# Editing a nanobody against an Agaricomycetes inhibitor I9 domain

The target is an inhibitor I9 domain-containing protein from Agaricomycetes.

Target sequence: MSTQSTACIVVFKDHATQDQIDRYAEQINGGGGAVTARYDSVLKGFAATLTASQLQSFQGDDIIQYIEPDQVITIAPPGSDVQ

Starting nanobody, numbered sequentially along the chain: QVQLVESGGGLVQAGDSLRLSCAASGRTSSIRLVAWFRQAPGKEREFVAAIFWRAGIAYYADSVRGRFTISKDNAKNTVNLRMNSLKSEDTAIYYCAAATRFPSDDGFSPDGWDYWGQGTQVTVSS

In silico complex, binder last:
Amino acid sequence: MSTQSTACIVVFKDHATQDQIDRYAEQINGGGGAVTARYDSVLKGFAATLTASQLQSFQGDDIIQYIEPDQVITIAPPGSDVQ
Amino acid sequence: QVQLVESGGGLVQAGDSLRLSCAASGRTSSIRLVAWFRQAPGKEREFVAAIFWRAGIAYYADSVRGRFTISKDNAKNTVNLRMNSLKSEDTAIYYCAAATRFPSDDGFSPDGWDYWGQGTQVTVSS
């Protein structure tokens, strides 16, 4: 069975540095998630699949402004059950 | 379908403020983001500001950061753009756009947006 993960948009606060954002991307890629796209012009962030542990941990981090599921929420998306 | 109707444009002087509104109707639960774009004569349509439909978190092009504020009125399904300290280079047709998926990572180009209003003219005289 594949490990559950959640496709998300991870958005960082304005004061986040590129080095900090890069460290999160490395953490995700090295920890069972995957960064699939970067945003670096209008907003600071990336699209990624996050493990349940990563999603829970990142929601508590001061530098992260918002994590949004990468699907319209009319039914709970697959992999969104990290809580 | 989603319909978007802009209002609030007009002629103002440099330094003035103006407030644009974008009323959304139809299947608004499918919206992920709403944005304002603008198009000056002879130029391409460019991103101005965006807001997450559900979370209310706002983003701005560098040229308007600190001067413009995008906000959402959930009760009216309306997205507003408050424009302060207007400059002549802000003269443009302002378009409201909605996306049902997150746009590409190329600076929120117009190509990634599913629904558009017809635009409202803002003219800033010097």

All structures and binding changes here are computed predictions rather than measurements.

## Trial 1

Together, R32Y, F52H, I57T and Y59V are predicted to impair binding. In the starting binder, CDR1 residue R32 forms a salt bridge with target E68, while F52, I57 and Y59 in CDR2 cover target V11, V42, L43, Q65 and Y66. The variant has no reliable pose, so losing the charge cannot be separated from thinning the hydrophobic cover.

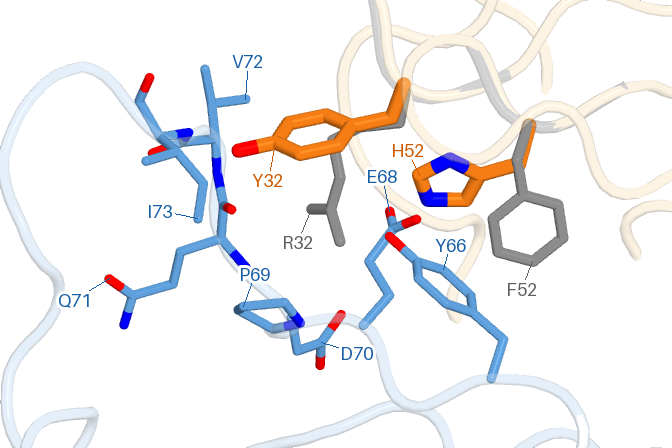
R32Y and F52H are overlaid on the earlier pose near target Y66 and E68–I73, with old side chains gray, new ones orange and target residues blue. The close-ups each come from a single predicted structure, whose polar contacts are dashed; only those that persist from model to model count as bonds in the text.

## Trial 2

With A55F and F102N, computed binding goes down. Binder A55 sits against target Y66, and F102 in CDR3 against target I9 and E68. Crowding at the first site or a polar amide at the second could be responsible, but the variant's placement is too uncertain to tell.

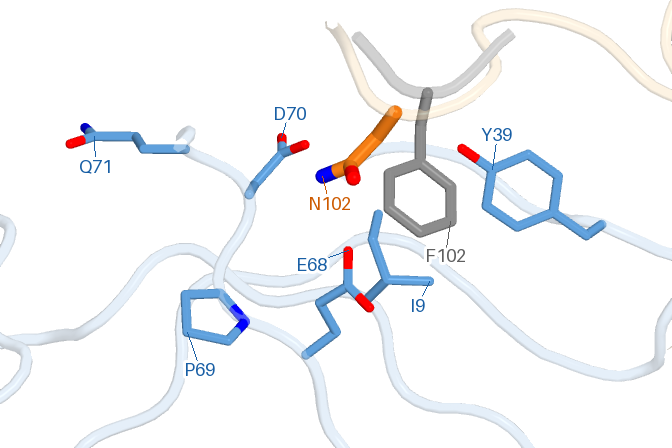
F102N is overlaid on the earlier pose beside target I9, Y39 and E68–Q71.

## Trial 3

F52K alone is predicted to impair binding. The binder's ring lies against target V11, L43, Y66 and E68, and no dependable pose emerges without it. Although lysine could pair with the glutamate, its charge probably suits this mostly nonpolar patch poorly.

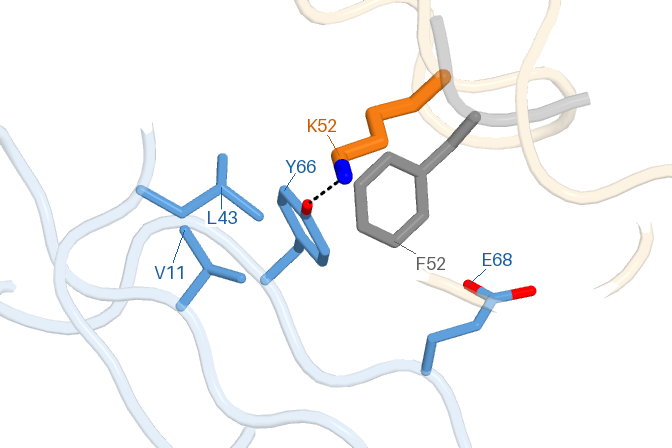
F52K is shown with target V11, L43, Y66 and E68.

## Trial 4

Computed binding falls with F52M and A55Q. Both binder positions originally contact target Y66, and the variant cannot be placed with confidence. Methionine keeps position 52 nonpolar, so either that is insufficient or the larger, polar glutamine fits badly.

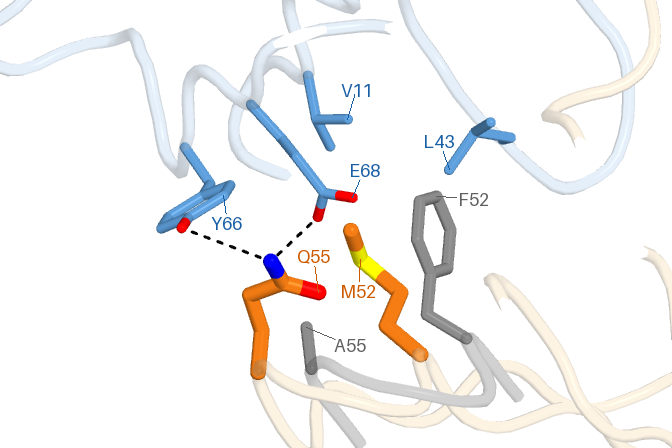
F52M and A55Q are shown with target V11, L43, Y66 and E68.

## Trial 5

R32M with Y59S leaves computed binding about level. Binder M32 trades the salt bridge to target E68 and the hydrogen bond to target P69 for packing against target I9, E68 and D70. Binder S59 keeps target V42 but loses L43. Neither original side chain appears indispensable, and the starting design stays.

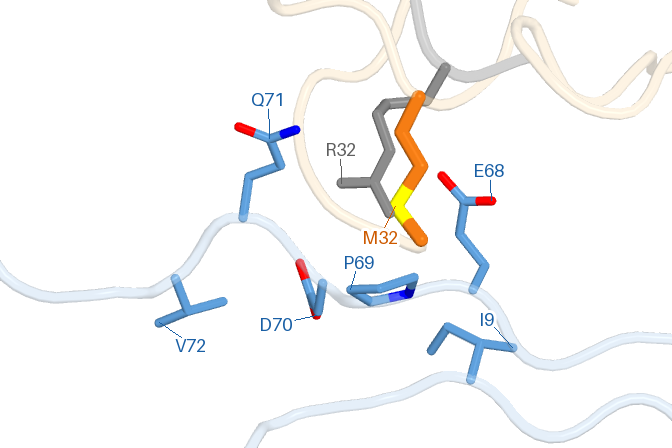
R32M is shown with target I9 and E68–V72.

## Trial 6

S29W makes little difference to predicted binding. This CDR1 serine has no stable contact, and tryptophan only grazes target I73 and A76. The large ring probably buries too little surface to matter.

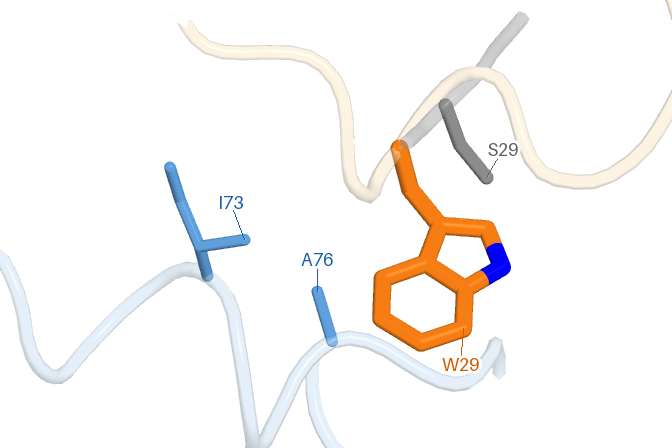
S29W is shown with target I73 and A76.

## Trial 7

After G107Q, computed binding holds steady. The CDR3 glycine's backbone hydrogen bond to target S41 gives way to faint contact with target S41 and V42. Binder D106 gains a backbone hydrogen bond with target V42 and packs against Y39, which may compensate.

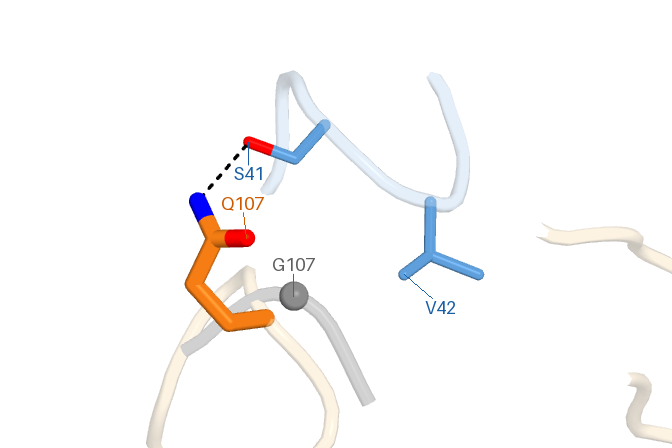
G107Q is shown with target S41 and V42.

## Trial 8

F108W is predicted to leave binding much as it is. The larger CDR3 ring keeps target V42 and L43 and also reaches I9 and Y39, while binder I57 loses target Q65. Wider coverage brings no evident gain.

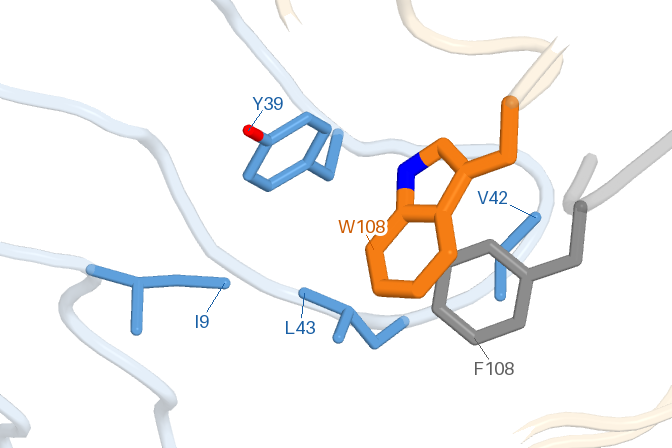
F108W is shown with target I9, Y39, V42 and L43.

## Trial 9

Combining P103L, S104T, G107L and F108V barely moves computed binding. Binder L107 takes over the packing against target V42 and L43, as V108 settles against target S41 and V42. The backbone of binder L103 hydrogen-bonds to target Y39, T104 skims target A37, and binder R32 loses its salt bridge. These CDR3 exchanges seem to cancel out.

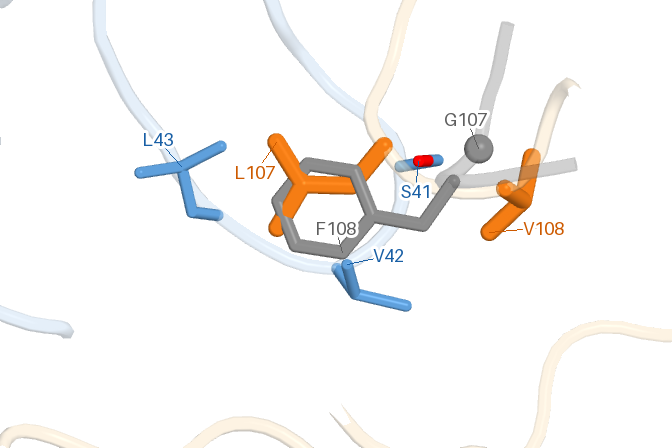
F108V and G107L are shown with target S41, V42 and L43.

## Trial 10

The pair Y59P and F108K is predicted to impair binding. Both original binder rings rest on target V42 and L43, and the variant finds no trustworthy pose. Proline may distort the binder's strand, or lysine may bring charge against nonpolar side chains.

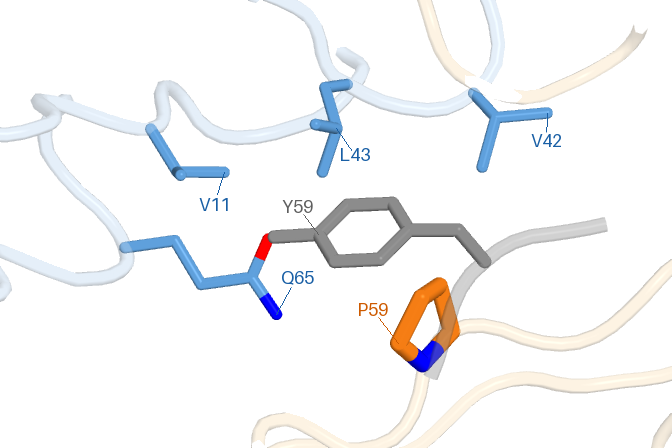
Y59P is shown with target V11, V42, L43 and Q65.

## Trial 11

F108L is predicted to improve binding and is carried forward. Leucine only brushes target S41 and V42, whereas phenylalanine packs against V42 and L43. However, binder F102 trades target E68 for Y39 and L43, and binder D106 gains target Y39. The smaller side chain may let the rest of CDR3 settle more favorably.

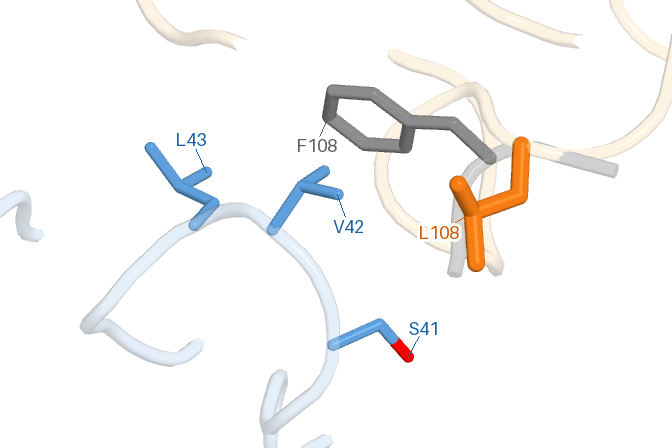
F108L is shown with target S41, V42 and L43.

## Trial 12

With S29T, I57L, F102I and D106E, computed binding stays near that of the best design so far. Binder T29 remains out of contact, L57 adds target V11, and I102 shifts toward target C8, E68 and D70. Binder E106 hydrogen-bonds to the target backbone from D40 to L43. The contacts do not explain why this brings no gain.

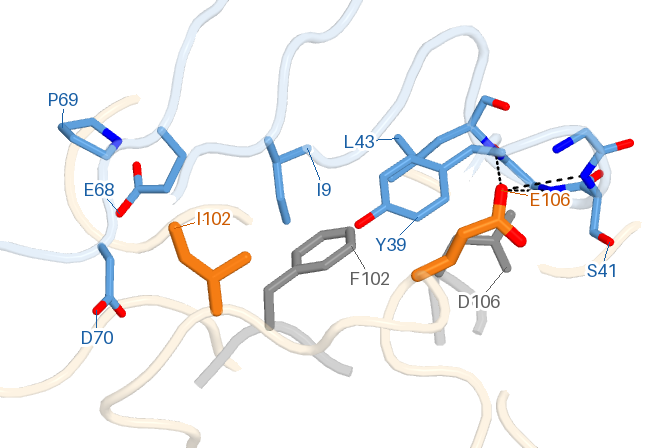
D106E and F102I are shown with target I9, Y39–L43 and E68–D70.

## Trial 13

S30D, F52Y, P103L and D106I together send computed binding sharply down. Beforehand, binder S30 has no lasting contact, F52 lies against target V11, Y66 and E68, and P103 and D106 meet target Y39. The variant's pose is unresolved. Burying a hydroxyl at position 52 could be costly, but no edit is isolated.

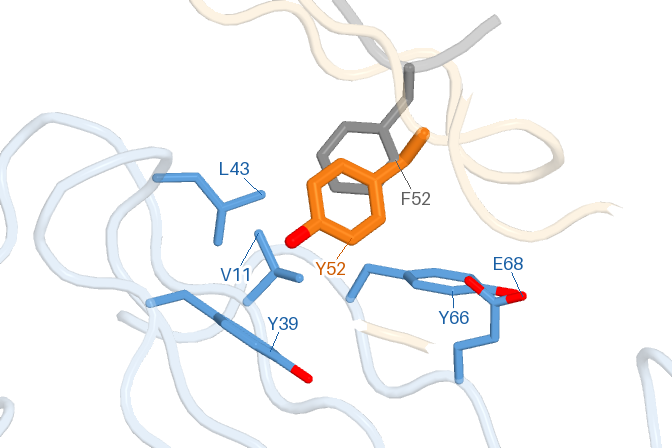
F52Y is shown with target V11, Y39, L43, Y66 and E68.

## Trial 14

P103K has no clear effect on computed binding. Like proline, the binder's lysine makes only glancing contact with target Y39, so this side chain seems to matter little in the current pose.

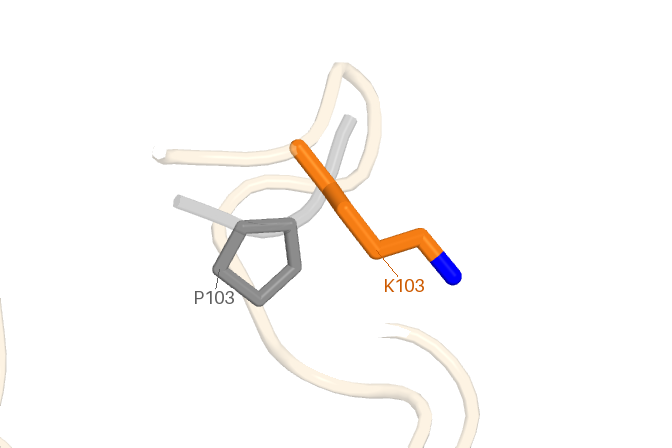
P103K is shown with no target residue close enough to be drawn.

## Trial 15

F52I, Y59G, F102W and G107R are together predicted to improve binding greatly, giving a new best design so far. The pose shifts. Binder W102 lies against target C8, I9, E68 and D70 and hydrogen-bonds to the E68 backbone. Binder R107, replacing a glycine that no longer held a contact, forms a salt bridge with target D40 and a backbone hydrogen bond with target R38. Binder I52 exchanges target V11 and E68 for I9, keeping Y66.

Binder G59 scarcely meets target V42 and L43, but removing its ring may let the framework approach: binder Y60 now pairs backbones with target V42, and binder R65 hydrogen-bonds to the target S41 backbone. Binder P103 gains a backbone hydrogen bond to target Y39, while R32 lets go of target E68 and P69. Credit belongs to the four edits jointly.

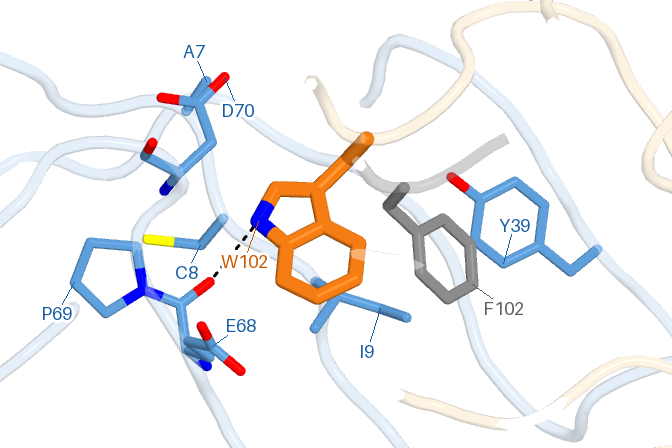
F102W is shown with target A7, C8, I9, Y39 and E68–D70.

## Trial 16

Computed binding drops steeply with P103A. Proline's backbone hydrogen bond to target Y39 disappears, and alanine merely grazes target T36 and A47. Binder R65 and D106 also lose hydrogen bonds to the target backbone. Since lysine was tolerated before the pose shifted, proline's rigidity may matter specifically in the new CDR3 arrangement.

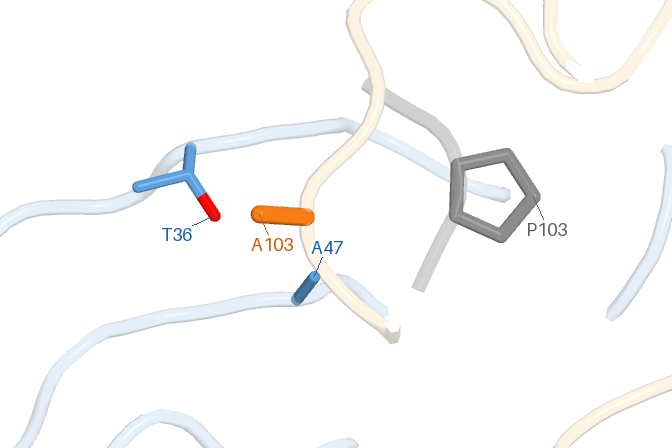
P103A is shown with target T36 and A47, the old binder overlaid on the new pose.

## Trial 17

With S104E and D105I, computed binding goes up, and both edits are kept. Binder E104 packs against target T36, which serine only skims. Binder I105 stays in light contact around target A37–Y39, and binder R101 gains a salt bridge with target D70. Closer packing and that charge pair may contribute, though neither edit is tested alone.

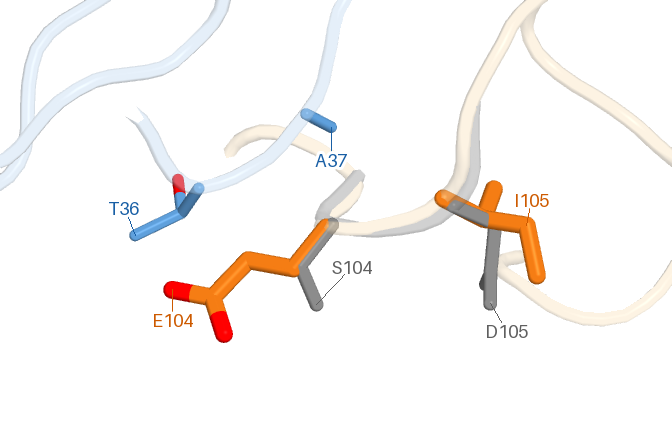
S104E and D105I are shown with target T36 and A37.

## Trial 18

G59K with R107F is predicted to impair binding severely. Binder K59 gains a salt bridge with target D14, and both new side chains pack against target V42 and L43. Yet position 107 loses its bonds to target R38 and D40, and the framework hydrogen bonds from binder Y60 and R65 vanish. The new contacts apparently cannot replace that network.

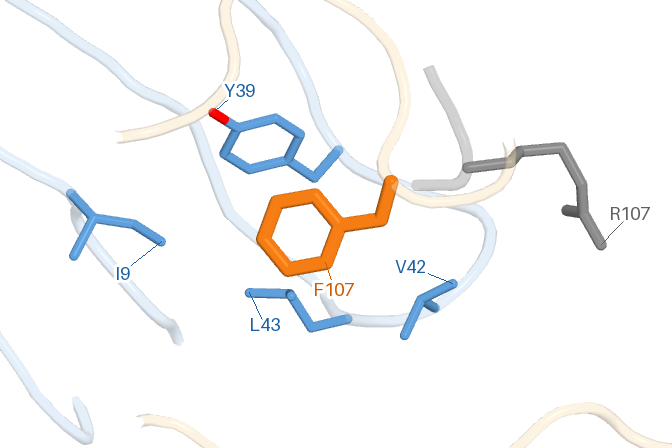
R107F is shown with target I9, Y39, V42 and L43, the old binder overlaid on the new pose.

## Trial 19

G59Y and L108V bring computed binding far down. The restored tyrosine packs against target V42 and L43, but binder Y60 again loses its backbone bond, consistent with crowding. Binder L108, by now seated against target Y39, V42 and L43, becomes a valine with no stable contact. The salt bridges from binder R32 and R101 to target D70 also go, as R32 returns to target E68. Either edit could drive the loss.

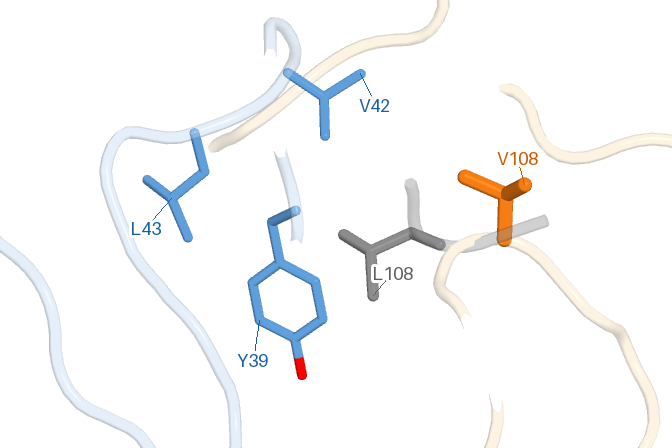
L108V is shown with target Y39, V42 and L43.

## The final design

The best design overall comes from trial 17 and carries F52I, Y59G, F102W, S104E, D105I, G107R and F108L. It is predicted to bind far better than the starting nanobody, with a confidently modelled interface.

Final sequence: QVQLVESGGGLVQAGDSLRLSCAASGRTSSIRLVAWFRQAPGKEREFVAAIIWRAGIAGYADSVRGRFTISKDNAKNTVNLRMNSLKSEDTAIYYCAAATRWPEIDRLSPDGWDYWGQGTQVTVSS

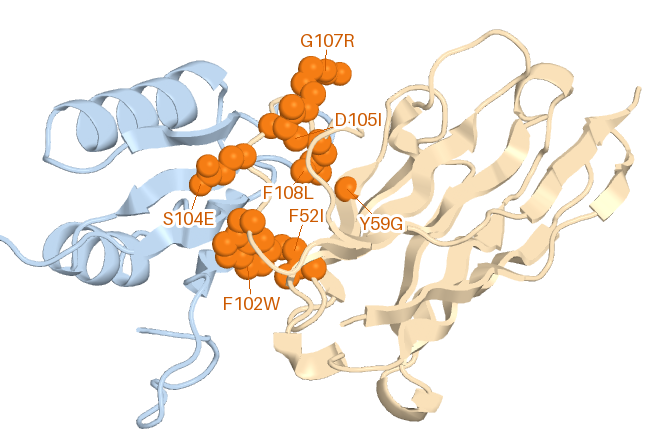
The final complex is shown with the target pale blue, the binder pale orange and side chains that differ from the start as orange spheres.

## What the predictions favor

The predictions favor nonpolar cover over the target's strands and its V42–L43 loop. Binder I52, A55 and I57 surround target Y66, W102 and I52 meet target I9, and L108 and framework F47 rest on target V42. Fit appears to count more than size: at binder position 108, leucine is predicted to improve on phenylalanine, while tryptophan is not.

Around that core, the target's acidic residues suit arginine. Binder R107 pairs with target D40, R54 with target E68, and R32 and R101 with target D70. The target backbone along R38–V42 offers further anchors, reached by binder Y60, R65, D106 and R107, while the backbone of binder P103 bonds to target Y39. This arrangement appears to favor glycine at binder position 59 and proline at 103.

The clearest edits to avoid are lysine at binder position 52, tested in the starting pose, and alanine at 103, tested in the later one. Combined edits also argue against bulk at 59, replacing R107 or shortening L108 in the final pose. Added contacts alone often leave computed binding unchanged, so the predictions favor packing that preserves the backbone hydrogen bonds and charge pairs around it.